# Shaping an antibody interface with thioredoxin

The binder, an antibody Fv, covers a surface of thioredoxin where hydrophobic helix side chains lie beside a strand and a loop, with charged residues around them. All structures and outcomes here are computed rather than measured, and real binding may differ.

Thioredoxin: MAILHITKENFEKEVLQSKEPVVVDFWASWCGPCKALAPILEEVDAELAGTVKVAKINIDEEEELAAQFRVMSIPTLLLFKNGEVVNKSVGLAPKEEVVAFAKF

Starting Fv: VH: QVQLVQSGAEVKKPGASVKVSCKAFGYLFMEPDIHWVRQAPGQGLEWVGWIDPETGNTNYAQKFQGRVTMTRDTSISTAYMELSRLRSDDTAVYYCARLNPYQRALDIWGQGTMVTVSS VL: DIQMTQSPSSVSASVGDRVTIACRASESVGNLLNWYQQRPGKAPQLLIWAASRLQSGVPSRFSGSGSGTDFTLTINSLQPEDFATYYCQQSYSSSLTFGGGTKLEIK

Here is the predicted structure of the unmutated complex.
Amino acid sequence: MAILHITKENFEKEVLQSKEPVVVDFWASWCGPCKALAPILEEVDAELAGTVKVAKINIDEEEELAAQFRVMSIPTLLLFKNGEVVNKSVGLAPKEEVVAFAKF
Amino acid sequence: QVQLVQSGAEVKKPGASVKVSCKAFGYLFMEPDIHWVRQAPGQGLEWVGWIDPETGNTNYAQKFQGRVTMTRDTSISTAYMELSRLRSDDTAVYYCARLNPYQRALDIWGQGTMVTVSS
Amino acid sequence: DIQMTQSPSSVSASVGDRVTIACRASESVGNLLNWYQQRPGKAPQLLIWAASRLQSGVPSRFSGSGSGTDFTLTINSLQPEDFATYYCQQSYSSSLTFGGGTKLEIK
């Protein structure tokens, strides 16, 4: 599946109500480390298709969502399971760490 | 499962202090704020304050300023509320509850801790 | 602080009745108004968030409406388990406040 683009309009349906765990990347276009993480997330999404969803939230477009989840720096990954935040990772990480994060 | 489990009932004398604990299970403790709400016998719900578990920042209702201290220990996913200089009208059930950051609602509550203040 | 006023303070009703409970805020809270049910001897439970959004597991006979300062909780076709106390609460401010409660008793 392609990586989902999340807004306040689809957040509940695609993230909170997802039956699969969802890795959510909070990012911005001006963020160098976010750009470095993007291809890693494409690999993780492909590797974990069917077991974990990967989604992205642009913090410049979704300031309220970023604030609600206390995103203080980017990139930040949140892992949602059954509508609950169960894990958090701040900063750029290699693929194997992101895979381990997603499987937490 | 997601839950908050509180420490047991306390009996205190006027002038003493009490510290109630609230342990979180099944979610990332650091993300939602923890609120404290009390209920005197036969009365309504009264908000006491909140703590941000990540930073330790707090916000207290004016009525409790100077008497309440909220803390947490992130290593054991536990929040605390301490109320000092107890008086008989502090007799109440004290609840912890988390504020779901998306809903902005208290979606999970502890079972409550009865604090009785009597001479 | 934002004051929350509930009315009535108590109501007697029969199984099958429709009941409405009002909540008024002293200043606008947008849609950031929640409703809780508290059964005797139990912790409160979230019923409705954001004025009208039903919490998971809550029966559809419960509904919420309103925005700004005036809000209503409606229970259609009252059931025996609905006899409890109901509280509104605003979360617009970082300092939360509750209404005084409405006790719903069986007639």

Binder residues are marked VH or VL, and numbering runs sequentially along each chain instead of following an antibody scheme.

## The VL framework and the VH salt bridges

What does tyrosine do in place of VL Trp49, a framework residue with no lasting target contact? The variant scores below the starting design. It has no reliably predicted pose, so contacts cannot explain why.

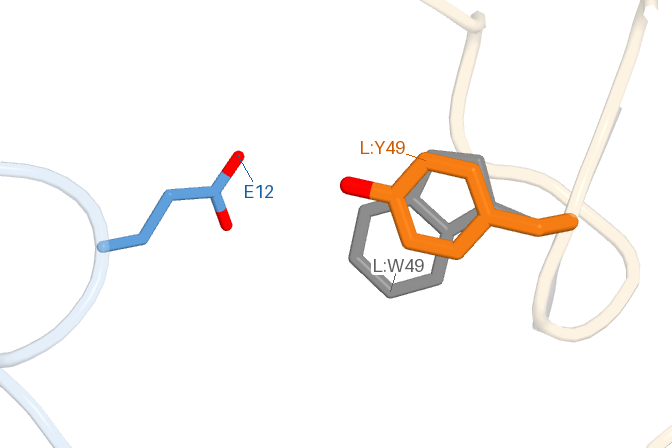
Tyrosine in place of VL Trp49 near target Glu12, with the old side chain gray, the new one orange and the target blue. Each close-up shows one of several predicted models, with close polar atoms joined by dashes; the text follows the consensus of the predictions, so the two can differ.

How does glutamate fare in place of VH Asp33, which forms a salt bridge from CDR-H1 to target Arg70? Predicted affinity holds level, and aspartate stays. Glutamate makes no consistent contact, suggesting that this bridge is dispensable.

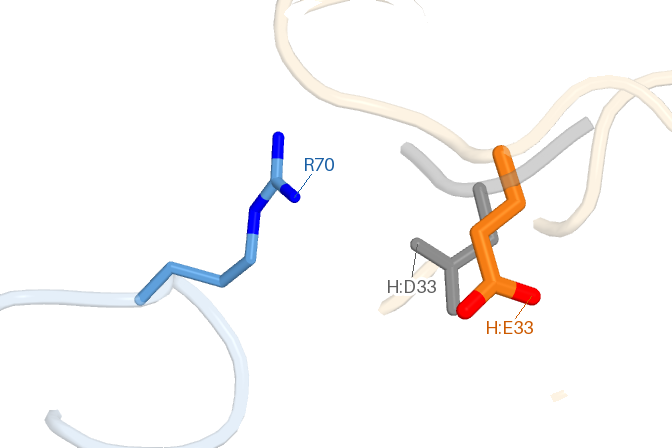
Glutamate in place of VH Asp33, with target Arg70.

What about glycine in place of VH Arg98, the CDR-H3 residue that pairs with target Glu84? Predicted affinity falls sharply, and the Fv can no longer be placed with confidence. Glycine removes a positive charge where Glu84 lies close to the acidic VH Asp107, probably leaving their repulsion unbalanced. It may also loosen the loop.

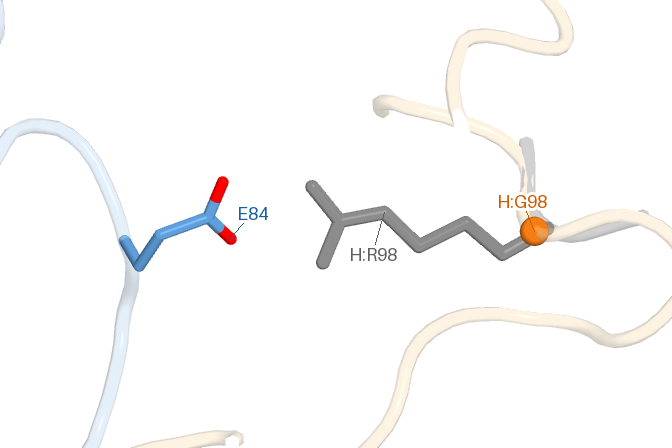
Glycine in place of VH Arg98, overlaid on the earlier pose, with target Glu84.

## CDR-H1 along the target's loop and strand

What follows from glutamate in place of VH Met30, which only grazes target Arg70? The change is predicted to stabilize the complex and is carried forward. VH Glu30 and its neighbor VH Glu31 both gain backbone hydrogen bonds to Arg70. The added negative charge may help draw the arginine against the loop.

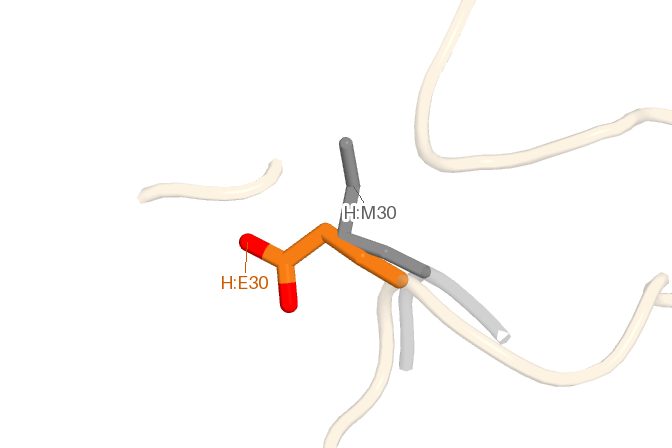
Glutamate in place of VH Met30, with no target residue near enough to show.

How does tyrosine compare in place of VH Leu28, which lies along target Val85 through Lys88 and shares a backbone hydrogen bond with Val85? It scores about level with the best design so far and is not kept. The strand contacts persist and VH Glu31 now meets target Phe69, but the backbone bonds to Arg70 disappear, perhaps cancelling any benefit.

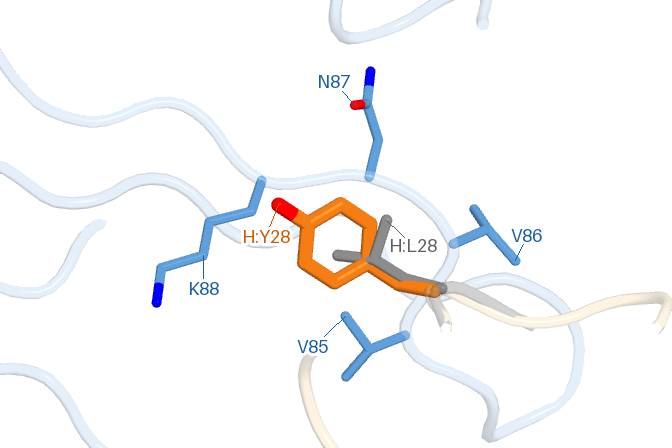
Tyrosine in place of VH Leu28, with target Val85, Val86, Asn87 and Lys88.

What happens with phenylalanine in place of VH Glu31, which has a salt bridge to target Lys88 and a backbone bond to Arg70? Predicted affinity hardly moves, so glutamate remains. Phenylalanine keeps the backbone bond and rests against target Phe69 and Val85. Losses may offset that packing: the salt bridge goes, as do the VH Glu30 bond to Arg70 and the VH Pro101 contact with Phe69.

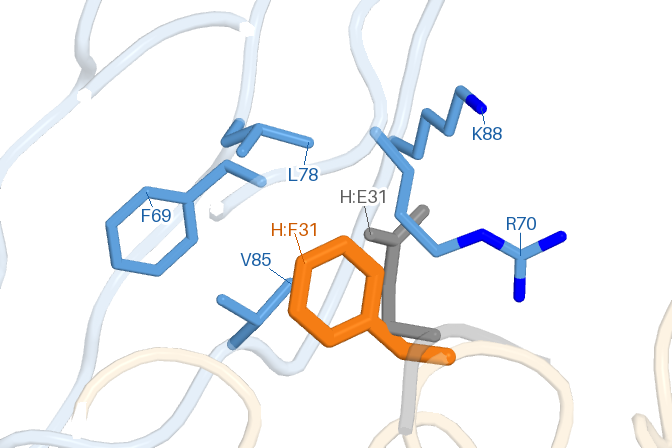
Phenylalanine in place of VH Glu31, with target Phe69, Arg70, Val85 and Lys88.

And lysine in place of VH Leu28, the residue lying along the target strand? This variant scores far below the best design so far. Its pose is uncertain, but a charged side chain plausibly suits neither the target's valines nor its nearby Lys88.

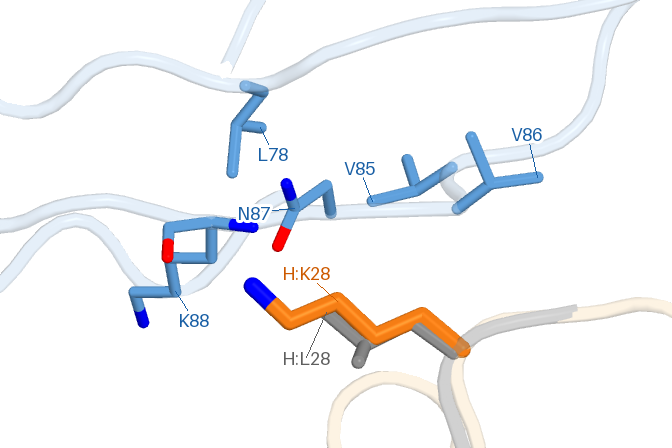
Lysine in place of VH Leu28, overlaid on the earlier pose, with target Leu78 and Val85 through Lys88.

What does the shorter aspartate do in place of VH Glu31, the partner of target Arg70 and Lys88? It is predicted to destabilize the complex. Aspartate touches target Val85 but makes neither polar contact, which probably leaves an unpaired charge against a hydrophobic surface.

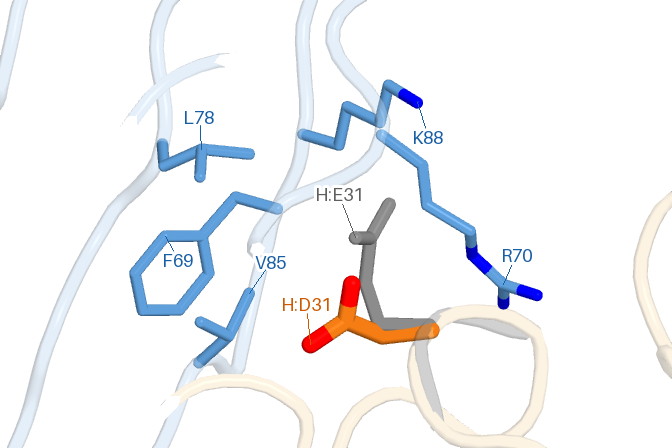
Aspartate in place of VH Glu31, with target Arg70, Val85 and Lys88.

## The VL framework beside the helix

With VH Glu30 present, how does tyrosine fare in place of VL Trp49, which still lacks a regular target contact? Predicted affinity falls. Tyrosine hydrogen-bonds to target Glu12, but the CDR-H1 backbone bonds to Arg70 are lost, along with a salt bridge from VH Glu54 to target Lys88. The change may shift how the whole Fv sits.

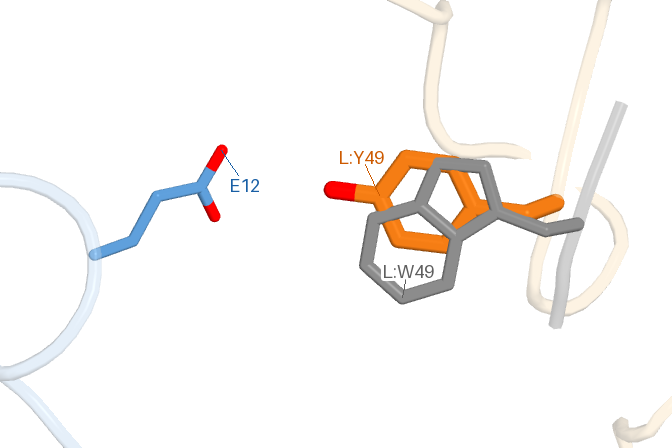
Tyrosine in place of VL Trp49, with target Glu12.

## CDR-H1 around target Arg70 and Val85

What comes of tryptophan in place of VH Asp33, a salt-bridge partner of target Arg70? The variant scores about the same and is set aside. Tryptophan only brushes Arg70, while VH Glu30, Glu54 and Pro101 lose contacts with target Arg70, Lys88 and Phe69, respectively. The contacts do not explain this tolerance.

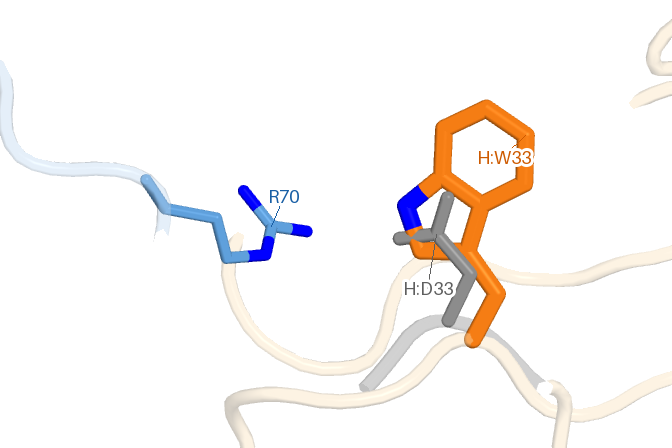
Tryptophan in place of VH Asp33, with target Arg70.

How does alanine do in place of VH Glu31, which bonds to target Arg70 and Lys88? Predicted affinity rises, making this the best design so far. Alanine retains the backbone bond to Arg70 and nestles against target Val85. A small nonpolar group seems to fit here without aspartate's charge or phenylalanine's bulk, while VH Glu54 still pairs with Lys88.

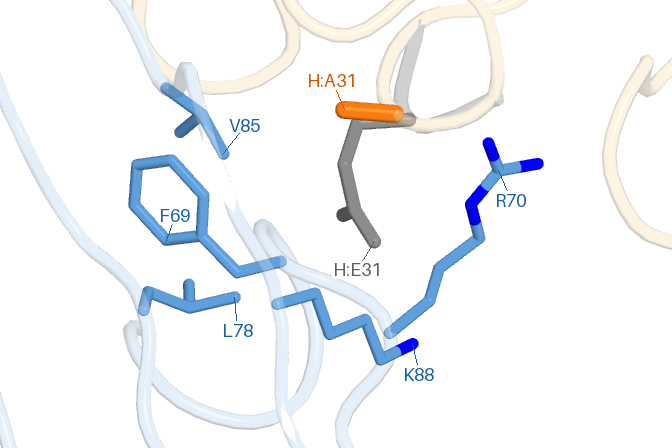
Alanine in place of VH Glu31, with target Arg70, Val85 and Lys88.

What is the effect of glutamate in place of VH Pro32, which has only a glancing contact with target Arg70? It scores below the best design so far. The new carboxylate sits near target Glu84, where repulsion is likely, and VH Ala31 loses its backbone bond to Arg70.

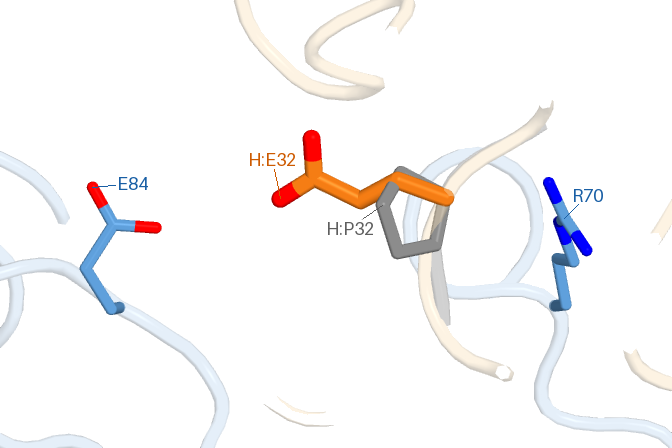
Glutamate in place of VH Pro32, with target Arg70 and Glu84.

And tyrosine in place of that same VH Pro32, at the edge of target Arg70? This change is predicted to stabilize the complex and is kept. Tyrosine hydrogen-bonds to target Glu84 and the Val85 backbone, and also packs against Val85. An uncharged ring with a hydroxyl can serve both polar and nonpolar partners, apparently outweighing the loss of the VH Ala31 bond to Arg70.

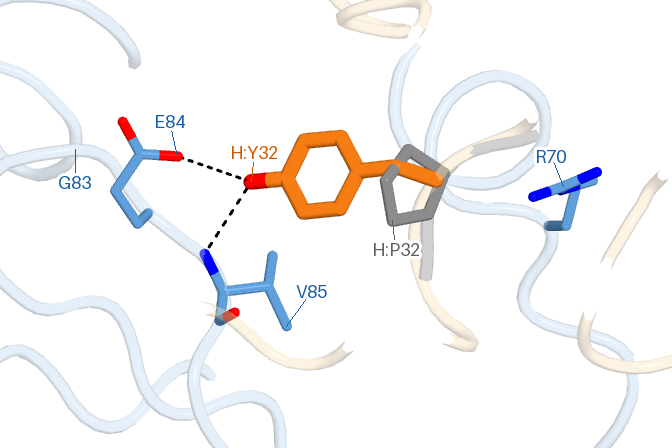
Tyrosine in place of VH Pro32, with target Arg70, Gly83, Glu84 and Val85.

What about phenylalanine in place of VH Leu28, still lying against target Val85 through Lys88? Predicted affinity falls. The same strand contacts remain and VH Ala31 regains its bond to Arg70, so the contacts offer no clear cause.

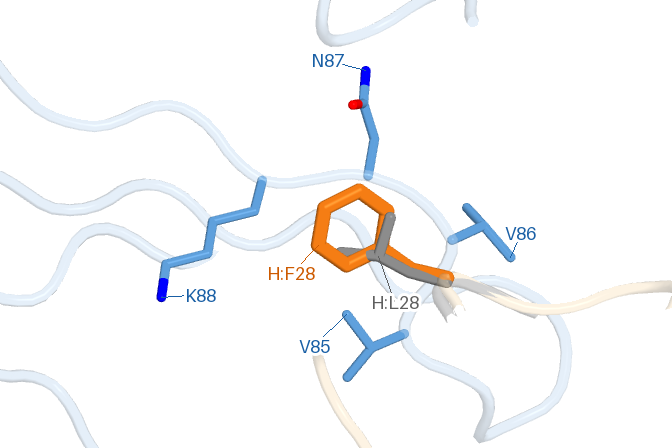
Phenylalanine in place of VH Leu28, with target Val85 through Lys88.

## CDR-H3 and CDR-L2 at the helical face

What happens with arginine in place of VH Tyr102, which sits against target Phe11, Glu12, Leu16 and Leu65 and hydrogen-bonds to Glu12? The change is predicted to destabilize the complex greatly. Arginine forms a salt bridge with Glu12 and touches target Phe11, Leu16 and Gln68, but no longer Leu65. The charge pair probably cannot make up for removing an aromatic ring from this hydrophobic patch.

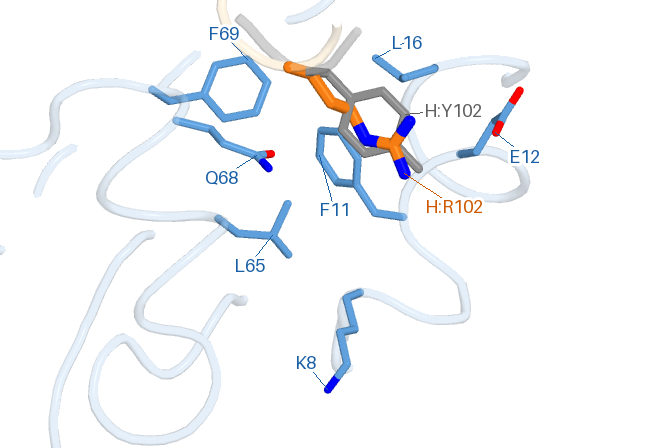
Arginine in place of VH Tyr102, with target Phe11, Glu12, Leu16, Leu65 and Gln68.

How does alanine fare in place of VL Gln55, a CDR-L2 residue without a persistent target contact? Predicted affinity is essentially unchanged, and glutamine stays. VH Ala31 recovers its bond to Arg70, but the new alanine finds no partner, suggesting that this position contributes little.

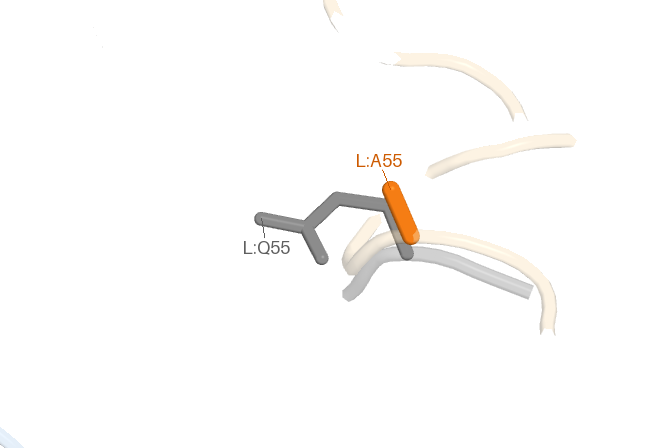
Alanine in place of VL Gln55, with no target residue near enough to show.

## The whole interface

The best design overall has glutamate in place of VH Met30, alanine in place of VH Glu31 and tyrosine in place of VH Pro32. It scores far above the starting design, and its interface is predicted with confidence.

Final Fv: VH: QVQLVQSGAEVKKPGASVKVSCKAFGYLFEAYDIHWVRQAPGQGLEWVGWIDPETGNTNYAQKFQGRVTMTRDTSISTAYMELSRLRSDDTAVYYCARLNPYQRALDIWGQGTMVTVSS VL: DIQMTQSPSSVSASVGDRVTIACRASESVGNLLNWYQQRPGKAPQLLIWAASRLQSGVPSRFSGSGSGTDFTLTINSLQPEDFATYYCQQSYSSSLTFGGGTKLEIK

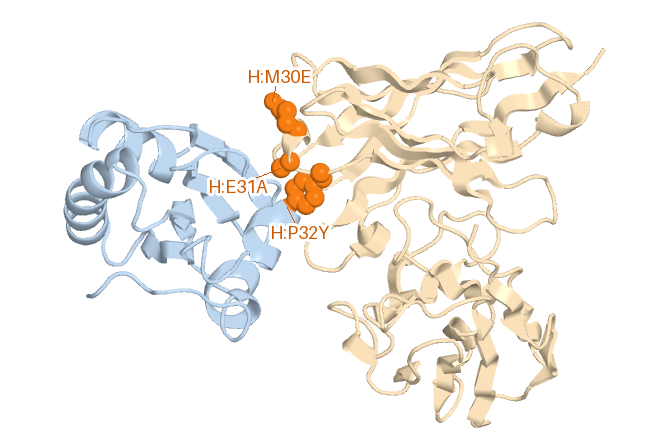
The final complex, with thioredoxin pale blue, the Fv pale orange and the changed side chains as orange spheres.

Along the target strand, the predictions favor leucine at VH 28, a small nonpolar residue at VH 31 and tyrosine at VH 32, all meeting Val85, with VH Arg98 balancing target Glu84. On the helical face they favor tyrosine at VH 102, which covers the hydrophobic patch and bonds to target Glu12. Near target Arg70 they prefer glutamate to methionine at VH 30, whereas VH 33 tolerates quite different side chains.

They argue against positive charge at VH 28 or 102, phenylalanine at VH 28, acidic residues at VH 31 or 32, and removing the VH Arg98 side chain. They also favor keeping tryptophan over tyrosine at VL 49, even though it makes no lasting contact with the target.